# Variants of an antibody Fv against ribonuclease VapC

The target was the bacterial ribonuclease VapC: MTVVVDASVVVAALVDAGSAGTWAEDLLQSEPLAAPHLMPVEAANIVRRAAIAGDISTDVAALAHMDLVTLPVELFPYEPFAPRVWELHRNLTAYEAWYVSLAEALGASLATLDGRLRRSSGPRCRFLAPANRPSRRPKAQ

The starting Fv, numbered sequentially along each chain, was: VH: QVQLVQSGAEVKKPGASVKVSCKASGYTFTDHDMNWVRQAPGQGLEWMGEIDPDDGDTYYDEKFQGRVTMTRDTSISTAYMELSRLRSDDTAVYYCARKPILGGGGYFYWGQGTTVTVSS VL: DIQMTQSPSFLSASVGDRVTITCRASQSISKSVAWYQQKPEKAPKRLIYKASNLQSGVPSRFSGSGSGTEFTLTISSLQPEDFATYYCQQTWDDSGTFGQGTKLEIK

Predicted starting complex, target first:
């Protein structure tokens, strides 16, 4: 079944050595992937911030960006989802609502490392996350 | 230069509370979770919990659940750890440590430590 | 929770010796281990992250290895300034559990 993936999951699969990274890698290898067109931009910005912060080397960041660009994921434009995004605007950012609206429209689960998004009211999709304790994800901004 | 500067030493009686501050500089405060680790005299390092300074969400080790409160003030880039109902075995050095943006790496930047002594 | 069992608890060695400290995780944690050196009255200093990556500024005589449940920190030629306590930490989940430490004494 297709899974909608957010930027935190994709970045974790590419560069995170912890349990979130292992879980994300397995997910990305086992399911067809979909995401909003925003996802690669958000993921690239996370990698950028991590490299600037010294969390990963310049070389690792460059490889991660290359892997991101070549990741087999079906990307979707904003306009078809705009009405549902706006219905959700009181509870979610437009960024979050785009991912949720896409998952709802595809009948797919939304994979995310964001515990607060999973607990939010409004979404009608199912969520996928690592078991046990919720991991903190880097902010896309 | 990334710096984490903690408040000064504290002497407390059993039953009291202590609040330790950790002022961050040299980076975007809200980008990195802040962790708290303590070390009793002659003992090892003990993880206490963490806070996401962007939204204030917290995650505590079960040993401290109910006694620890971690907060922050983003306007002054400062994180706080408050431990209540202090006991003599809470005597320790308390450290703040910055978590990397990406997981799996541990802590490179640490505060200098704050000694808390709990005695009658 | 993930337990980290570190051995030995104490280690005495001479300058120039090769020293190995071992850490065992209670479950597989892939390469999610960091190693720290701590000198008296100082904060811990990260030496190794992700099992084998040497922190910038750390001498090349330090190295780390391992995956799964078994991890080692190696000092290839011990120097006088290496007298310290060494800790491993699991970095697999958010709880960040530490080993109990290895005190390294120079003969």
């Amino acid at each position: 079944m297709t899974v909608v993936v957010d930027a935190s999951v994709v970045v974790a699969a590419l560069v995170d050595a912890g349990s979130a990274g292992t879980w994300a890698e397995d997910l990305l290898q086992s399911e067809p992937l979909a995401a909003p067109h925003l996802m690669p931009v958000e993921a690239a910005n996370i990698v950028r911030r991590a490299a600037i912060a010294g969390d990963i080397s310049t070389d690792v960041a460059a490889l991660a960006h290359m892997d991101l660009v070549t990741l087999p994921v079906e990307l979707f434009p904003y306009e078809p989802f705009a009405p549902r995004v706006w219905e959700l605007h009181r509870n979610l950012t437009a960024y979050e609502a785009w991912y949720v609206s896409l998952a709802e429209a595809l009948g797919a689960s939304l994979a995310t490392l964001d515990g607060r998004l999973r607990r939010s009211s409004g979404p009608r999709c199912r969520f996928l996350a690592p078991a046990n304790r919720p991991s903190r994800r880097p902010k896309a901004q | 230069q990334v710096q984490l500067v903690q408040s000064g030493a504290e002497v407390k009686k059993p039953g009291a509370s202590v609040k330790v501050s950790c002022k961050a500089s040299g980076y975007t405060f809200t980008d990195h979770d802040m962790n708290w680790v303590r070390q009793a005299p002659g003992q090892g390092l003990e993880w206490m919990g963490e806070i996401d300074p962007d939204d204030g969400d917290t995650y505590y080790d079960e040993k401290f659940q109910g006694r620890v409160t971690m907060t922050r003030d983003t306007s002054i880039s400062t994180a706080y750890m408050e431990l209540s109902r202090l006991r003599s075995d809470d005597t320790a050095v308390y450290y703040c440590a910055r978590k990397p943006i990406l997981g799996g790496g541990g802590y490179f930047y640490w505060g200098q430590g704050t000694t808390v002594t709990v005695s009658s | 929770d993930i337990q980290m069992t570190q051995s030995p608890s104490f280690l005495s060695a001479s300058v120039g010796d090769r020293v190995t400290i071992t850490c065992r995780a209670s479950q597989s944690i892939s390469k999610s281990v960091a190693w720290y050196q701590q000198k008296p009255e100082k904060a811990p200093k990260r030496l190794i992250y992700k099992a084998s990556n040497l922190q910038s500024g750390v001498p090349s005589r330090f190295s780390g290895s391992g995956s799964g449940t078994e991890f080692t920190l190696t000092i290839s030629s011990l120097q006088p300034e290496d007298f310290a306590t060494y800790y491993c930490q699991q970095t697999w989940d958010d709880s960040g559990t530490f080993g109990q430490g290895t005190k390294l004494e120079i003969k």

Every structure and effect on binding described here was computed, not measured.

## CDR-H1 and the CDR3 loops

The first variant combined heavy H32A with light D94N. The histidine had only grazed target A53 and D55, and the aspartate target P134 and S135. The pair seemed to diminish predicted affinity sharply, and the starting design remained the parent sequence. No reliable complex emerged, and such faint contacts did not explain so large a loss.

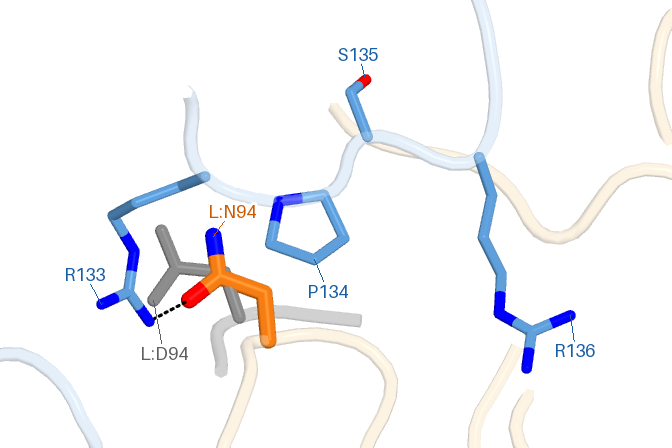
Light D94N beside target P134 and S135, with the old side chain gray, the new one orange and target residues blue. Each close-up shows one of several predicted models, with close polar atoms joined by dashes; a bond that most other predictions lack is treated as absent in the text.

Heavy L102I and G103K altered CDR-H3, where the leucine had rested on target V15, A50 and I56 and the glycine backbone had hydrogen-bonded to target D16. These replacements weakened predicted binding and were dropped. The binding mode became uncertain. A β-branched isoleucine may have fitted the hydrophobic patch poorly, or lysine may have crowded a turn suited to glycine.

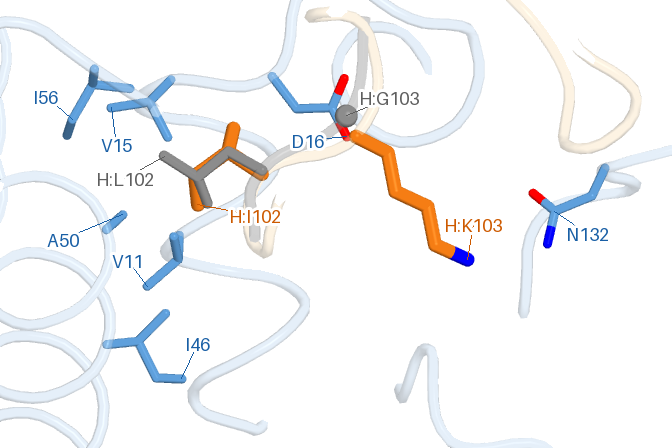
Heavy L102I and G103K with target V15, D16, A50 and I56.

Next came light T91H and W92Y. The threonine had brushed target G18, while the tryptophan had lain against target G18, S19 and T22, its backbone hydrogen-bonded to S19. The computed outcome was a steep decline in binding, so the parent sequence stayed. The Fv could not be placed reliably; perhaps tyrosine covered too little of this surface, or histidine was too bulky beside it.

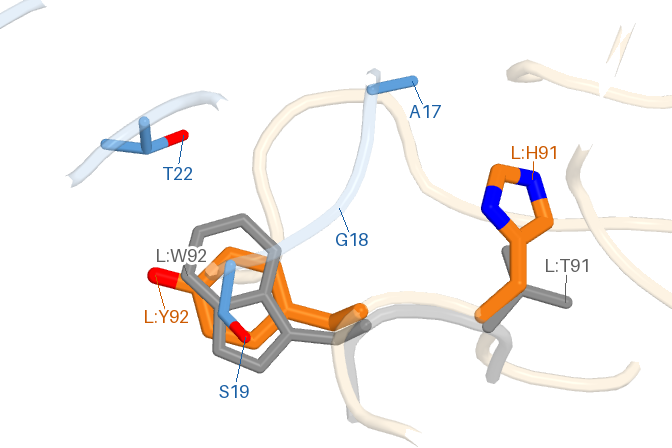
Light T91H and W92Y, laid onto the parent sequence's pose, near target A17, G18, S19 and T22.

Heavy I101L and L102M followed. The isoleucine had packed against target R49, A50 and P138, with a backbone hydrogen bond to target D55, and the leucine against target V15, A50 and I56. With these replacements, the modelled association seemed to improve, and the variant became the parent sequence.

Heavy L101 kept its predecessor's contacts. Heavy M102 retained target V15 and A50 but exchanged I56 for V11 and P138, and heavy G103 gained a backbone hydrogen bond to target A17. The longer, unbranched methionine plausibly reached further into the hydrophobic patch, although neither replacement was tested alone.

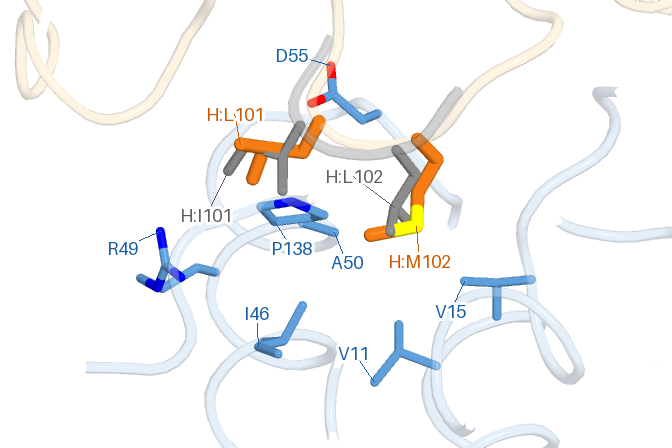
Heavy I101L and L102M among target V11, V15, R49, A50, D55 and P138.

## CDR-H2 and other contact loops

Heavy Y59L replaced a ring that had leaned on target R133, and light S32D a serine hydrogen-bonded to the backbone of target A17. Together they seemed to diminish predicted affinity greatly and were discarded. No dependable structure showed why. Leucine may have suited the arginine less than an aromatic ring did, or a charge may have been costly against the target backbone.

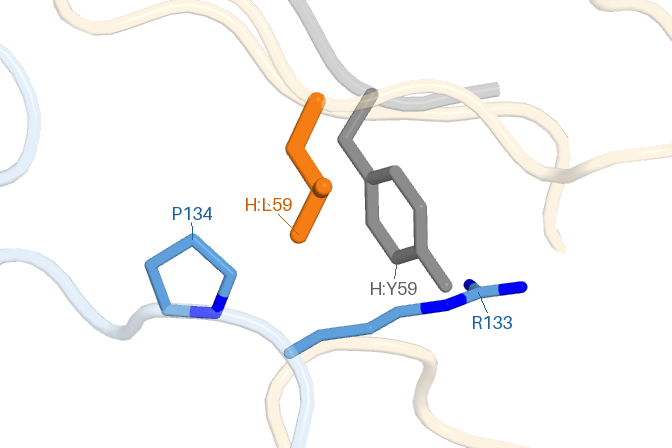
Heavy Y59L next to target R133 and P134.

Heavy D57E lengthened an aspartate that had packed and formed a salt bridge with target R136, while heavy L101I restored isoleucine beside target R49, A50, D55 and P138. The pair left predicted binding about unchanged and was not adopted. Heavy E57 bridged to target R119 instead, with a backbone hydrogen bond to target R136, and heavy I101 made the same contacts as leucine. Either isomer apparently served, hinting that methionine had mattered more in the earlier gain.

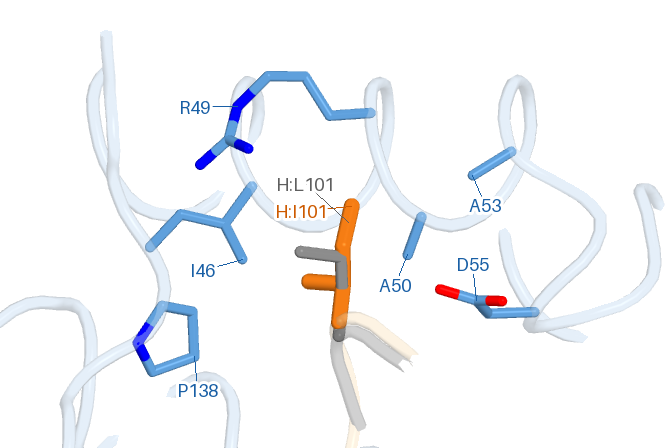
Heavy L101I with target R49, A50, D55 and P138.

The binder then received heavy D54E and G103N. The aspartate had touched target K139, and the glycine backbone had bonded to target D16 and A17. The predicted result was a large decline in binding, and neither was kept. The complex was poorly defined, but a second loss involving this glycine suggested little room for a side chain there.

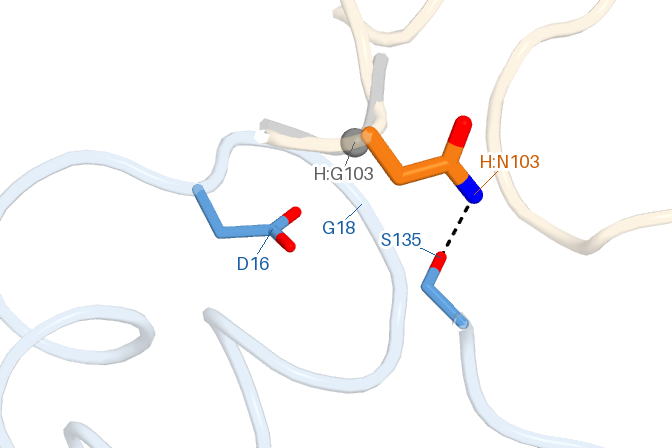
Heavy G103N near target D16, G18 and S135.

Heavy G103R changed the same glycine, alongside light K50R at a lysine that had rested on target A17. With this pair, the modelled association seemed to deteriorate badly, and the parent sequence stood. No trustworthy contacts emerged. Lysine, asparagine and arginine had now all accompanied losses at heavy 103, consistent with a need for glycine's small size or flexibility, though each came with another replacement.

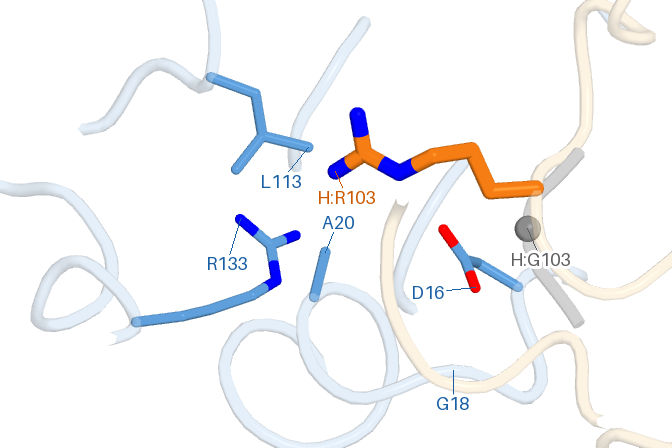
Heavy G103R with target D16, G18, A20, L113 and R133.

Heavy D52R reversed a charge that had paired with target R136, and heavy P100A replaced a proline lying against target D55. The combination seemed to diminish predicted affinity and was set aside. Heavy A100 still touched target D55, and light S32 gained a hydrogen bond to the backbone of target G18. Heavy R52, however, sat against target R136, so repulsion in place of a salt bridge was the likelier cause.

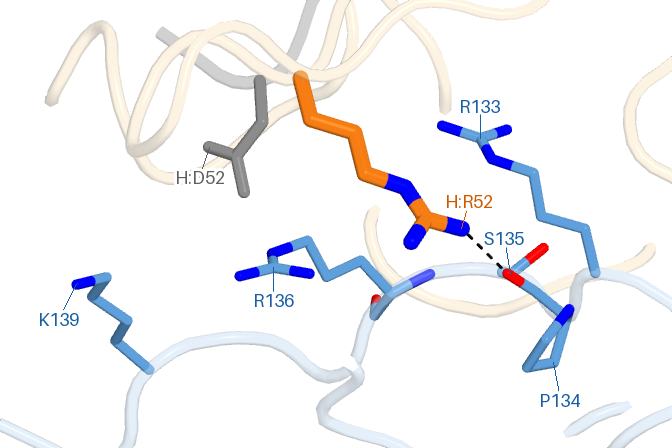
Heavy D52R beside target R133, R136 and K139.

Heavy D54E and light W92Y were then combined, at the aspartate touching target K139 and the tryptophan covering target G18, S19 and T22. They greatly weakened predicted binding and were rejected. No clear binding mode remained. Both had appeared in earlier losses, so either a longer acid or a smaller ring could have been responsible.

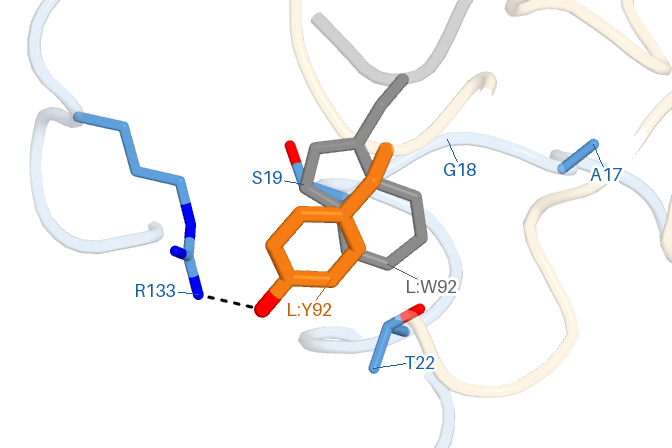
Light W92Y with target A17, G18, S19 and T22.

Another variant carried heavy E50Y and D57Q. The glutamate had made no lasting target contact, whereas the aspartate had formed a salt bridge with target R136. The computed outcome was a severe decline in binding, leaving the parent sequence in place. The geometry was uncertain. Since glutamate had been tolerated at heavy 57, losing the charge may have mattered, or the bulky tyrosine may have disturbed neighbouring loops.

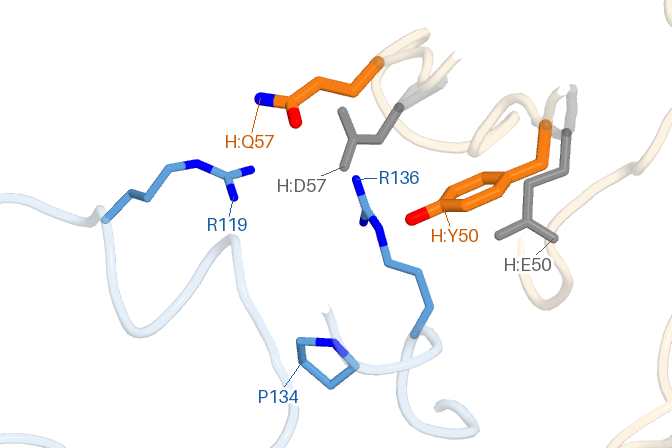
Heavy E50Y and D57Q near target R119, P134 and R136.

Heavy D55Y replaced a salt-bridge partner of target R116, and light N53D an asparagine without a persistent target contact. With these, the modelled association seemed to improve, and both entered the parent sequence. Heavy Y55 packed against target R116 and K139, heavy D57 gained a salt bridge to target R116, and light D53 still had no steady partner. The ring may have added packing against long basic side chains while its neighbour took over the charge pairing, though a longer-range contribution from light D53 remained possible.

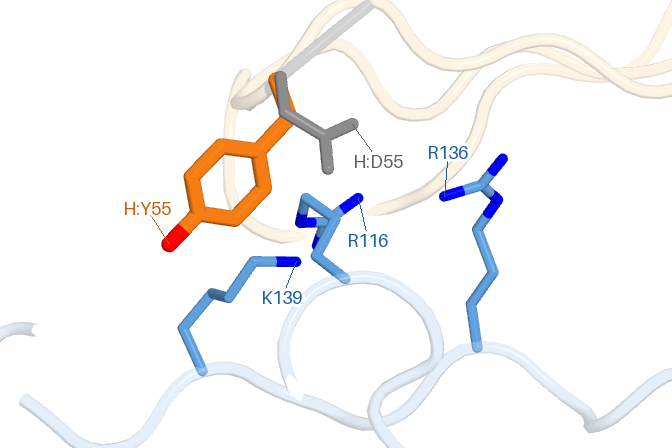
Heavy D55Y with target R116, R136 and K139.

## CDR-H3 and its neighbours

Heavy G106D and F108S changed two residues that had not consistently reached the target. The pair seemed to enhance predicted affinity greatly and was carried forward. The Fv shifted: heavy S108 hydrogen-bonded to target D55, while heavy D106 just brushed target A17.

Heavy Y55 gained a hydrogen bond to target R116, heavy Y109 met target G54, and the backbone of heavy G104 bonded to target D16. Heavy G103 lost both backbone bonds, and heavy D57 its bridge to target R116. The benefit probably reflected this broader reseating and could not be assigned to either replacement.

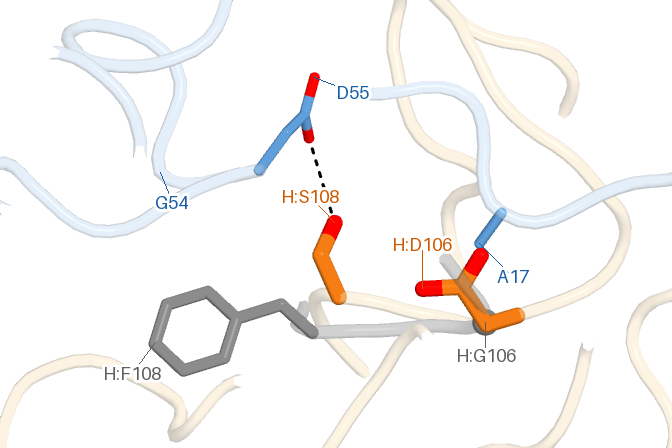
Heavy G106D and F108S near target A17, G54 and D55, with the old binder laid onto the new pose.

Heavy L101N and Y109E came next. The leucine had packed against target R49, its backbone bonded to target D55, and the tyrosine had covered target G54. The replacements weakened predicted binding severely and were dropped. No convincing complex formed; lost nonpolar packing, or a new acid near target D55, could have contributed.

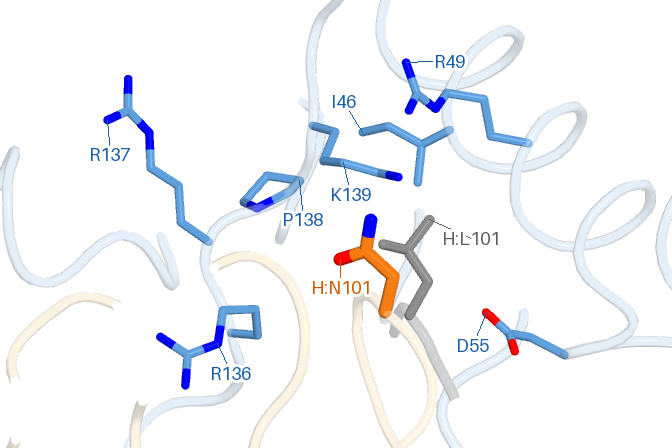
Heavy L101N among target I46, R49, D55 and P138.

Heavy H32Y was paired with light W92Y. The histidine had skimmed target A53 and D55, and the tryptophan had lain on target S19 and T22, with backbone bonds to S19. The predicted outcome was a large decline in binding, and the parent sequence was retained. The new contacts could not be trusted. All three variants bearing light Y92 had fared badly, suggesting a need for the larger ring, but so had both that altered heavy H32.

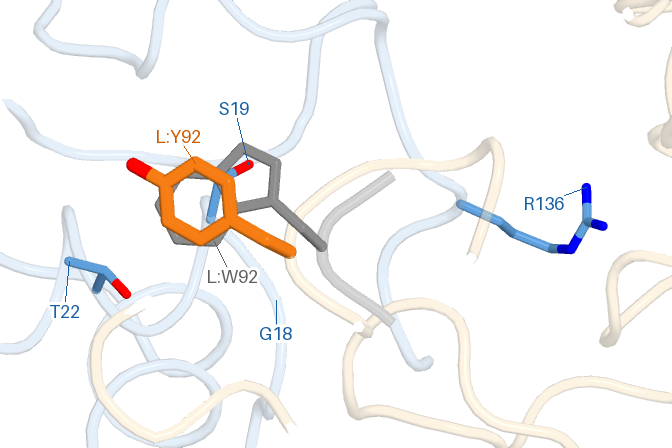
Light W92Y beside target G18, S19, T22 and R136.

## The whole interface

The best design carried heavy D55Y, I101L, L102M, G106D and F108S with light N53D. It had a confidently modelled interface and was predicted to bind far better than the start.

Its sequence was: VH: QVQLVQSGAEVKKPGASVKVSCKASGYTFTDHDMNWVRQAPGQGLEWMGEIDPDYGDTYYDEKFQGRVTMTRDTSISTAYMELSRLRSDDTAVYYCARKPLMGGGDYSYWGQGTTVTVSS VL: DIQMTQSPSFLSASVGDRVTITCRASQSISKSVAWYQQKPEKAPKRLIYKASDLQSGVPSRFSGSGSGTEFTLTISSLQPEDFATYYCQQTWDDSGTFGQGTKLEIK

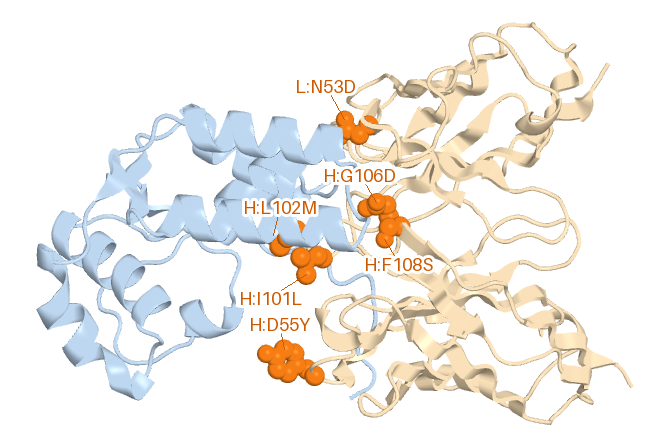
The final complex, with the target pale blue, the binder pale orange and side chains differing from the start as orange spheres.

The predictions favored a CDR-H3 with hydrophobic side chains against the target's helices: leucine or isoleucine at heavy 101 on target R49, and methionine at heavy 102, finally on target V11, A12 and I46. Around target D55 they favored hydrogen-bond donors, supplied by heavy R98, heavy S108 and light R46. Aromatic rings suited heavy 55 against target R116 and light 92 against target S19 and T22, preferably tryptophan at the latter. Salt bridges joined heavy D31 to target R49 and light K50 to target E25.

The predictions disfavored a side chain at heavy 103, tyrosine at light 92, positive charge at heavy 52, replacement of heavy H32, and small polar or acidic residues at heavy 101 and 109. Because replacements always came in pairs, each single-position preference remained an inference.